Scientist: This site is a helical surface that mixes hydrophobic side chains with hydroxyl groups and charges of both signs. How does a binder cover the greasy parts while satisfying the polar groups beside them? The target is an ANTAR domain-containing protein, and the binder is a nanobody.

Target: MMEQDYENWATTVAYSIVMHEGLDLALAAQNLDRCKTRNNRERLMEAIRTSLLEARSRNHMAAAQRL

Starting nanobody: QVQLVESGGGSVQAGGSLRLSCAASGNIFALAVVGWFRQAPGKEREGVAALRVSDGKTYYADSVKGRFTVSLDNAKNTVYLQMNSLKPEDTALYYCAAIYYVGSRSFLDPDNYAYWGQGTQVTVSA

A model of the two together, with the target as the first chain:
Amino acid sequence: MMEQDYENWATTVAYSIVMHEGLDLALAAQNLDRCKTRNNRERLMEAIRTSLLEARSRNHMAAAQRL
Amino acid sequence: QVQLVESGGGSVQAGGSLRLSCAASGNIFALAVVGWFRQAPGKEREGVAALRVSDGKTYYADSVKGRFTVSLDNAKNTVYLQMNSLKPEDTALYYCAAIYYVGSRSFLDPDNYAYWGQGTQVTVSA
Repeated sequence: MMEQDYENWATTVAYSIVMHEGLDLALAAQNLDRCKTRNNRERLMEAIRTSLLEARSRNHMAAAQRL
Repeated sequence: QVQLVESGGGSVQAGGSLRLSCAASGNIFALAVVGWFRQAPGKEREGVAALRVSDGKTYYADSVKGRFTVSLDNAKNTVYLQMNSLKPEDTALYYCAAIYYVGSRSFLDPDNYAYWGQGTQVTVSA
């Protein structure tokens, strides 16, 4: 149950990042807007970075509850 | 994908209180941030309050700090906005919004959020 919940969470987060941040980056690049492209790349990277940290935090909390 | 439904709006006299509810269709603990926004007629939508789900930390616009409180009830899958000491300038359509990750934008920035409710009207009479 916890394993499947984690998988569902990861899939939902990944989809949300692609559709919200990834699309914005793709549109900026398609429009050849160098400033927006750089900014949106940084936004995408931050969304991925924070989500990986959140995944680690969720795993630590789950491990602590087992004790 | 989460669906959000606001409730609890209504009319109240200045100085009164209201509590808004934002019910989530899925597991609210899967969300990263939930925020409350408002839009008065002829004005842009503005951030009011937000809650980071992982640790419950809260964020408030200066105009409501000390008067409004955002909270989370995991058992009911609901986020609340307690509004005290209401003023006529608080009159607006109030929206609940959410996102599944923490990005680089402010939690009070409406552009940060991907999922929105339909809103609930709050009217504060003098």

Colleague: All the structures and binding outcomes here come from computation, and nothing is measured. Numbering runs sequentially along each chain, without an antibody scheme. At the start, the binder's CDR1 backbone hydrogen bonds to target W9 and R58, while CDR3 lies across the helices and makes most of the contacts. Each variant is compared with the template, the best design so far.

Scientist: Take S54E, in CDR2. The binder's serine only grazes the target's E54, which happens to share its number.

Colleague: It ranks far worse. The new glutamate rests against target E54 and R58 and hydrogen bonds to S57, while binder Y101 loses contact with target H20. Bringing two carboxylates together probably contributes to the penalty.

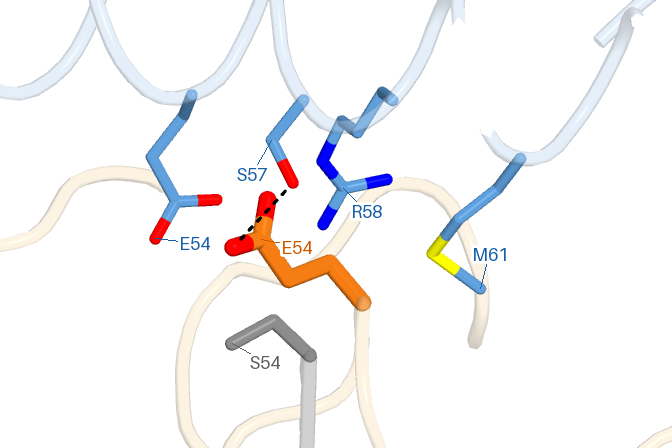
S54E near target E54, S57, R58 and M61, with the old side chain gray, the new one orange and target residues blue. Only one of the repeated predictions is pictured each time, with dashes for its possible hydrogen bonds; the text follows the consensus of the predictions, so the two can differ.

Scientist: What about S54H, at that same lightly touching position?

Colleague: It is predicted to bind more weakly. The histidine hydrogen bonds to target E54 and S57, and binder L31 and R52 pick up polar contacts, though Y101 again leaves target H20. The contacts don't readily explain the decline.

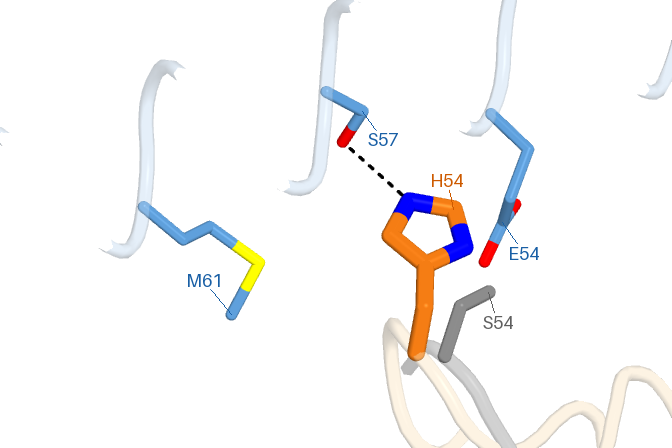
S54H with target E54, S57 and M61.

Scientist: In CDR3, Y100 lies against target T12, V13 and S16. How does Y100I do?

Colleague: Computed binding goes down sharply, and no reliable pose emerges. A branched hydrocarbon may be a poor match for a patch where two of the three residues carry hydroxyls.

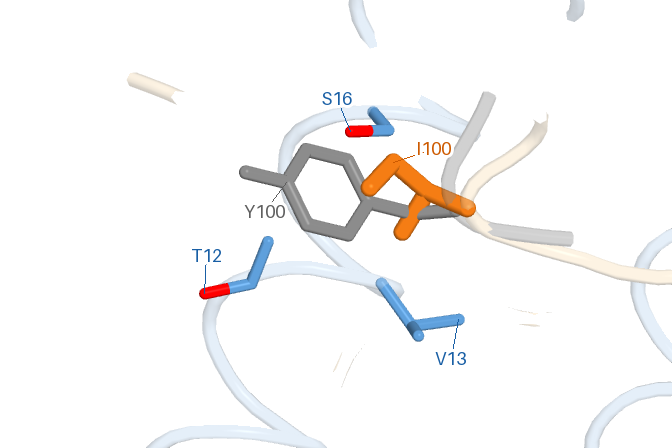
Y100I with target T12, V13 and S16.

Scientist: Binder V102 rests on target T50 and hydrogen bonds to it through the backbone. And V102R?

Colleague: That underperforms in silico. The arginine hardly reaches T50 and the backbone bond disappears. Binder S54 gains a hydrogen bond to target E54, while Y101 loses target H20. A long, charged chain seems less able to sit snugly on the threonine.

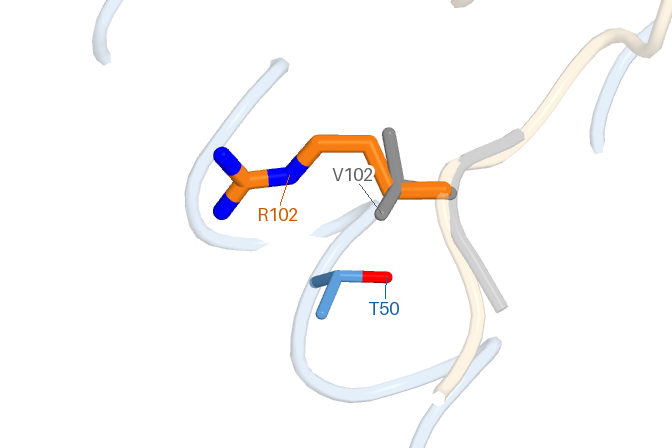
V102R with target T50.

Scientist: Suppose the tyrosine over target T12, V13 and S16 becomes leucine, Y100L.

Colleague: The variant ranks far worse, with no dependable placement on the target. Moving the branch point doesn't help, which suggests that hydrophobicity alone is insufficient here.

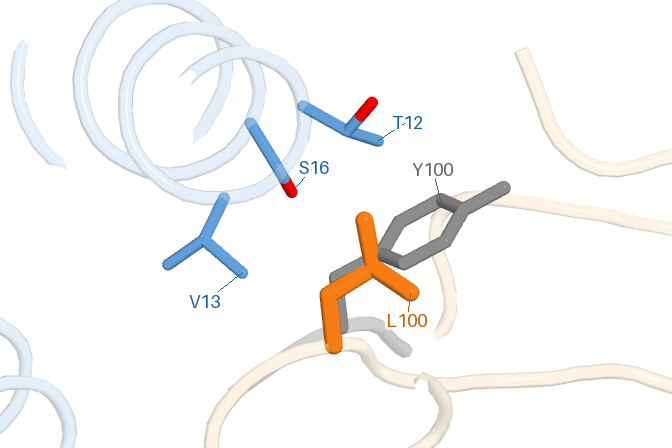
Y100L with target T12, V13 and S16.

Scientist: And Y100S, putting a small polar residue on those three?

Colleague: Computed binding goes down, though a pose survives. The serine touches only target V13, while binder F29, A30 and I99 settle against target W9, T12 and H20, respectively. Serine is probably too short to span the patch.

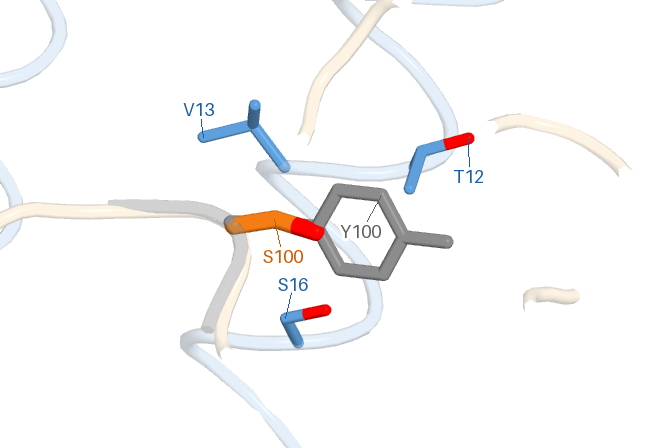
Y100S beside target T12, V13 and S16.

Scientist: Now F29Q, A30D, Y100W and N112R together. The backbones of F29 and A30 bond to target R58 and W9, respectively. Y100 covers its usual patch, and N112 skims target H20.

Colleague: This outperforms the starting design in silico and becomes the template. Both CDR1 backbone bonds persist, and D30 adds packing on target W9 and a salt bridge to R58. W100 covers the same patch as tyrosine, and R112 has no stable contact.

Elsewhere, the backbone bond to target T50 passes from binder V102 to G103, and Y101 lets go of target H20. Binder R105 now forms a salt bridge with target E21 and lies along R43. The new salt bridges plausibly help, but no single change can take the credit.

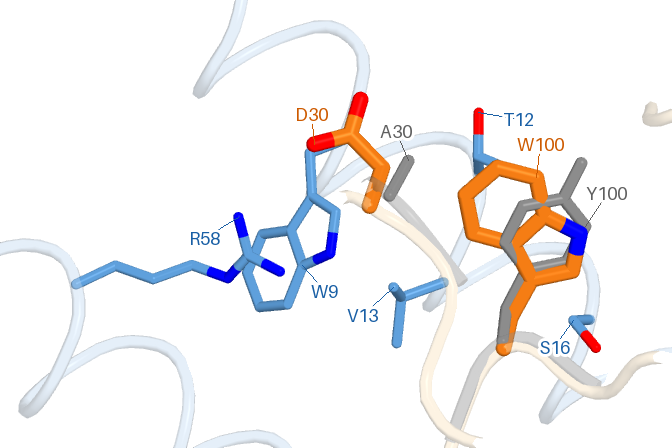
Y100W and A30D with target W9, T12, V13, S16 and R58.

Scientist: On that template, binder S104 sits against target E46. What does S104R do?

Colleague: It ranks worse. The arginine lies across target E42, R43 and E46 and makes a salt bridge with E42. The contacts offer no clear cause, although confining a flexible side chain can cost more than an exposed salt bridge returns.

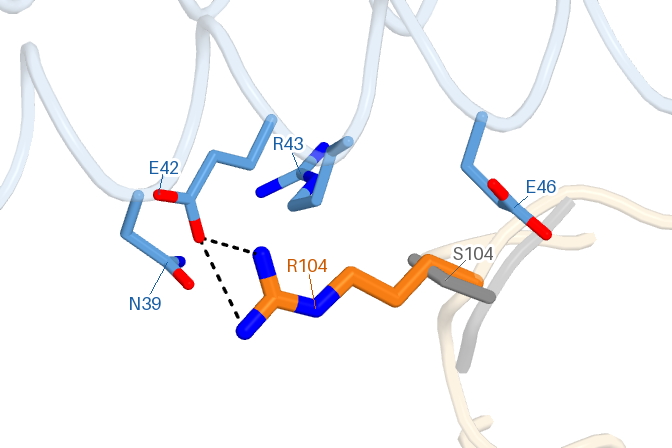
S104R with target N39, E42, R43 and E46.

Scientist: Consider S54T, V102I, S104Y and A114G. Binder S54 brushes target E54, and the others rest on target T50, E46 and H20, respectively.

Colleague: The combination is predicted to be highly damaging. T54 and I102 behave much like their predecessors, and Y104 hydrogen bonds to target N39 while lying on R43 and E46. G114 no longer holds target H20. That loss or the added bulk in CDR3 could matter, but the effects can't be separated.

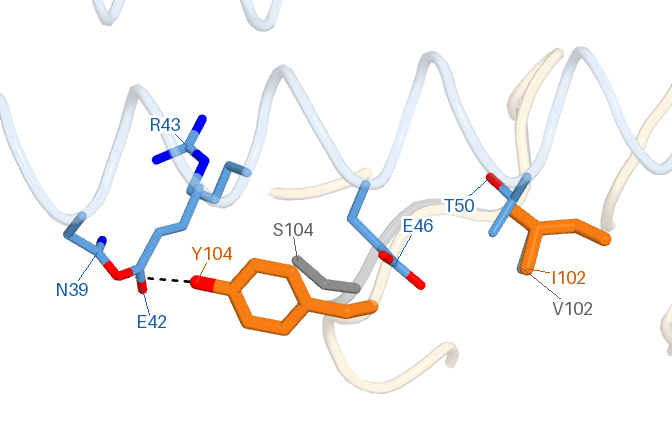
S104Y and V102I with target N39, E42, R43, E46 and T50.

Scientist: What of S54D, Y101L, G103L and R105Q? Binder S54 is barely engaged, while Y101 lies on target S16, I17, E21 and A47 and hydrogen bonds to E21. G103 bonds to target T50, and R105 pairs with E21 beside R43.

Colleague: Computed binding drops steeply, leaving no trustworthy pose. The variant removes both side chains that engage target E21, enlarges a glycine and places an acid near target E54. Any of these could contribute.

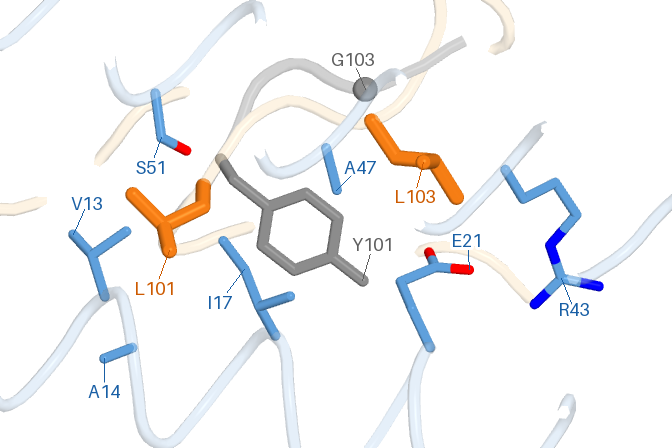
Y101L and G103L, with the variant laid onto the earlier design's pose, beside target V13, A14, I17, E21, R43, A47 and S51.

Scientist: The template's W100 covers target T12, V13 and S16. How about W100N?

Colleague: It is predicted to bind more tightly, and it becomes the template. The asparagine keeps contact with target V13 and hydrogen bonds to S16 and the backbone of T12, although binder D30 loses its backbone bond to target W9. Rings can cover this patch, but an amide seems to suit it particularly well, offering polar groups that isoleucine and leucine lack and more reach than serine.

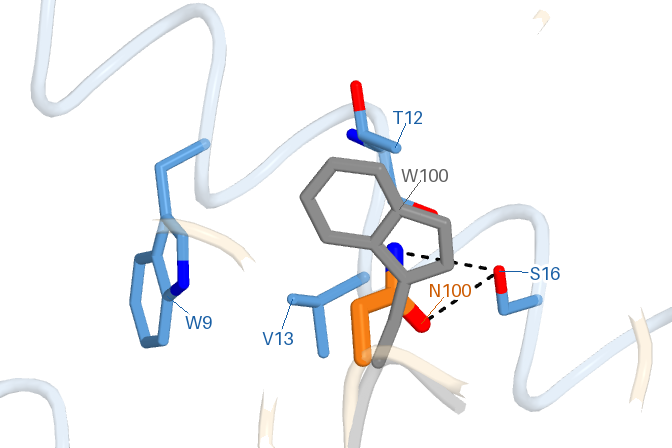
W100N with target W9, T12, V13 and S16.

Scientist: Then Y101V. That tyrosine contacts target S16, I17, E21 and A47, with a hydrogen bond to E21.

Colleague: It underperforms badly in silico, and the complex has no convincing pose. Valine has neither the ring's reach nor its hydroxyl, so the tyrosine probably serves as an anchor between the helices.

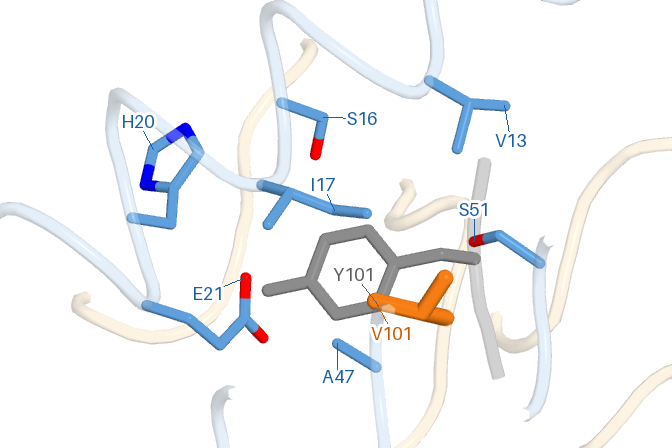
Y101V with target V13, S16, I17, H20, E21, A47 and S51.

Scientist: Binder R105 makes a salt bridge with target E21 but also lies against the like-charged R43. What happens with R105W?

Colleague: Predicted binding is much weaker. The tryptophan hydrogen bonds to E21, but the salt bridge and the packing on R43 are gone. The backbone bond to target T50 reverts from binder G103 to V102, and binder R112 approaches target R43. Pairing with E21 seems worth the nearby positive charge.

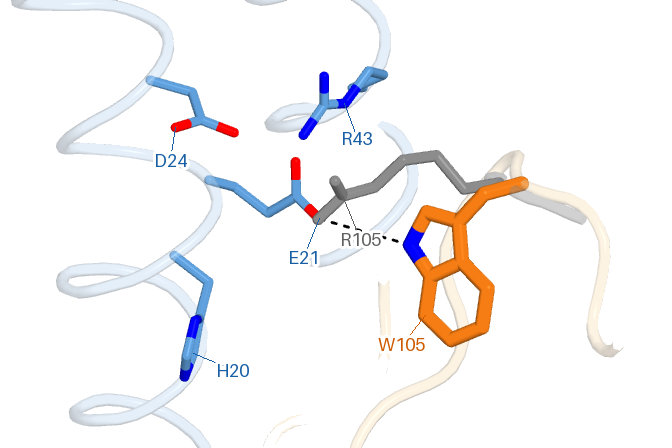
R105W with target H20, E21, D24 and R43.

Scientist: Take D30L, S54I, G103A and R105M. Binder D30 touches target W9 and pairs with R58, and S54 grazes target E54. G103 bonds to target T50, and R105 engages E21 and R43.

Colleague: The set ranks worse, and the pose shifts. L30 keeps target W9, I54 rests on target E54, and A103 meets target E21 and R43, while M105 has no lasting partner. Binder N100 also loses its bond to target T12. The added hydrophobic contacts apparently don't compensate for two missing salt bridges, though the blame can't be divided.

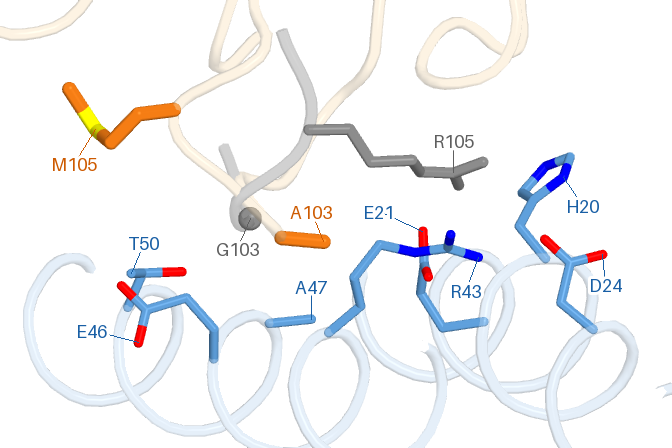
G103A and R105M with target H20, E21, D24, R43, E46, A47 and T50.

Scientist: And D30Y, G103R, S104R and R105I? The old residues contact target W9 and R58, then T50, then E46, then E21 and R43.

Colleague: Computed binding falls a long way, and again the binder moves. Y30 reaches target D5, N8 and W9, while I105 makes no steady contact. R103 pairs with target E21 and R104 with E46, but they also approach target R43 and R49, respectively. Binder N100 loses its bond to target T12. A salt bridge to E21 from another position seems insufficient to rescue this combination.

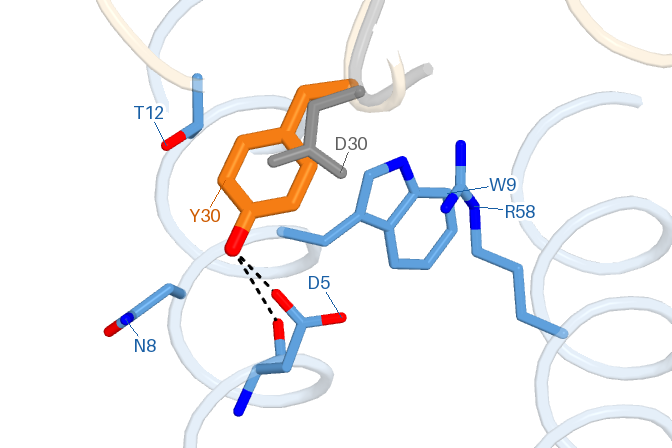
D30Y with target D5, N8, W9, T12 and R58.

Scientist: How do S54N, V102Y, A114L and Y115P fare? Binder V102 and A114 rest on target T50 and H20. S54 only skims target E54, as Y115 does T12 and S16.

Colleague: They rank far worse together. N54 stays marginal, Y102 lies on target T50 and takes over the backbone bond from G103, and L114 and P115 lack steady contacts. Binder R112 gains target H20 and E21, but D111 nears the like-charged target D24, and S104 leaves target E46. Proline and the larger side chains may reshape CDR3, though none is tested alone.

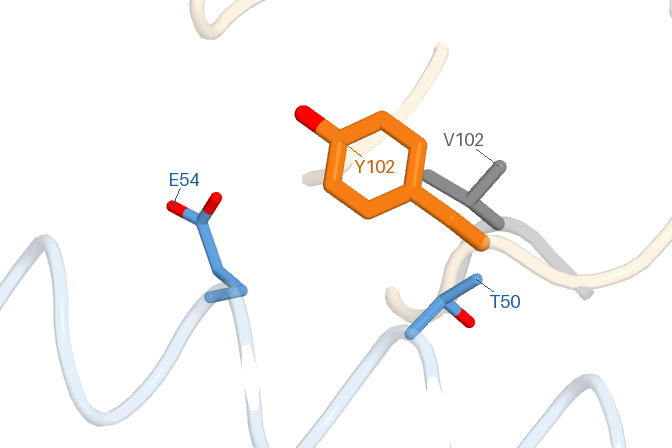
V102Y with target T50 and E54.

Scientist: What if the arginine on target E21 and R43 becomes phenylalanine, R105F?

Colleague: That is predicted to be severely damaging. The ring scarcely touches E21. Binder N100 loses its bond to target T12, A114 leaves target H20, and the bond to target T50 returns to V102. As with tryptophan, removing the charge seems to unsettle other parts of the loop.

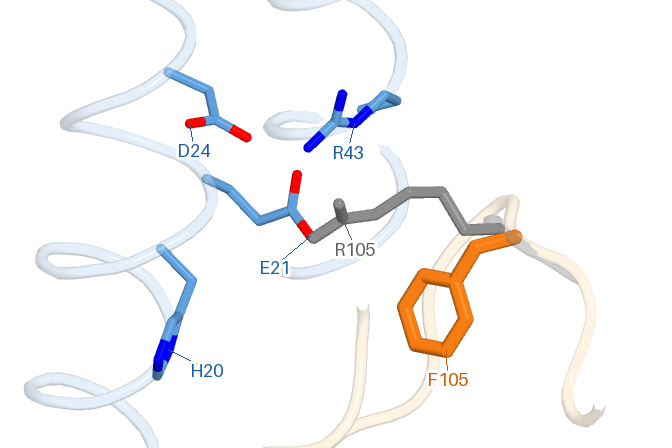
R105F beside target H20, E21, D24 and R43.

Scientist: Consider Q29R, S54R, V102L and S104Q. The Q29 backbone bonds to target R58, S54 brushes target E54, and V102 and S104 sit on target T50 and E46.

Colleague: This underperforms by a wide margin in silico. R54 pairs with target E54 and bonds to S57, L102 keeps target T50, and Q104 bonds to the backbone of target E42. However, R29 gives up the bond to target R58, and binder R105 loses its salt bridge with target E21. Those losses may outweigh the gains, but no one change is isolated.

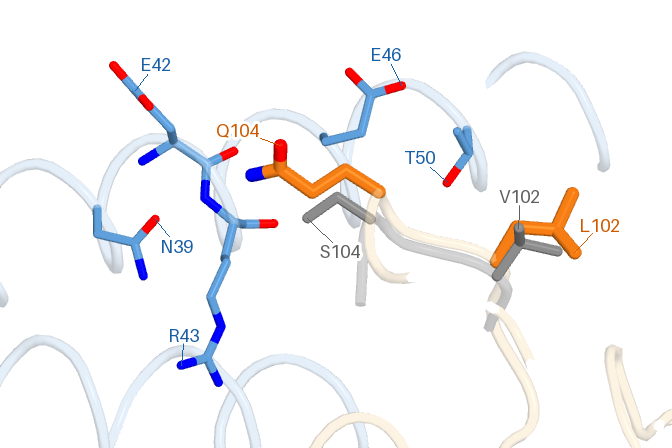
S104Q and V102L with target N39, E42, R43, E46 and T50.

Scientist: Which design comes out best overall?

Colleague: The one carrying F29Q, A30D and N112R, with asparagine replacing the original Y100. It ranks far better than the start, and its predicted interface is confident.

Best design: QVQLVESGGGSVQAGGSLRLSCAASGNIQDLAVVGWFRQAPGKEREGVAALRVSDGKTYYADSVKGRFTVSLDNAKNTVYLQMNSLKPEDTALYYCAAINYVGSRSFLDPDRYAYWGQGTQVTVSA

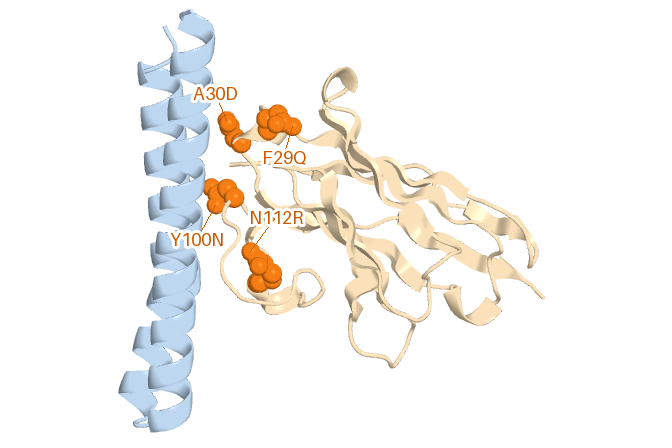
The whole final complex, with the target pale blue, the binder pale orange and side chains that differ from the start as orange spheres.

Scientist: So what does this target want from a binder?

Colleague: The predictions favor a CDR3 with a small amide at 100, bonding to target T12 and S16, and tyrosine at 101, covering target I17 and A47 while bonding to E21. They also favor arginine at 105, paired with that same glutamate. Between these, compact V102, G103 and S104 fit against target T50 and E46, and farther along, A114 rests on target H20. In CDR1, the backbone at 29 and an aspartate at 30 engage target R58, although the aspartate's benefit is never isolated.

The predictions argue against branched hydrocarbons at binder positions 100 and 101, aromatic replacements for R105, and arginine at 102 or 104. They also discourage replacing binder S54, especially with glutamate facing the target's own. Extra contacts alone are a poor guide, since several variants gain hydrogen bonds or salt bridges and still rank worse.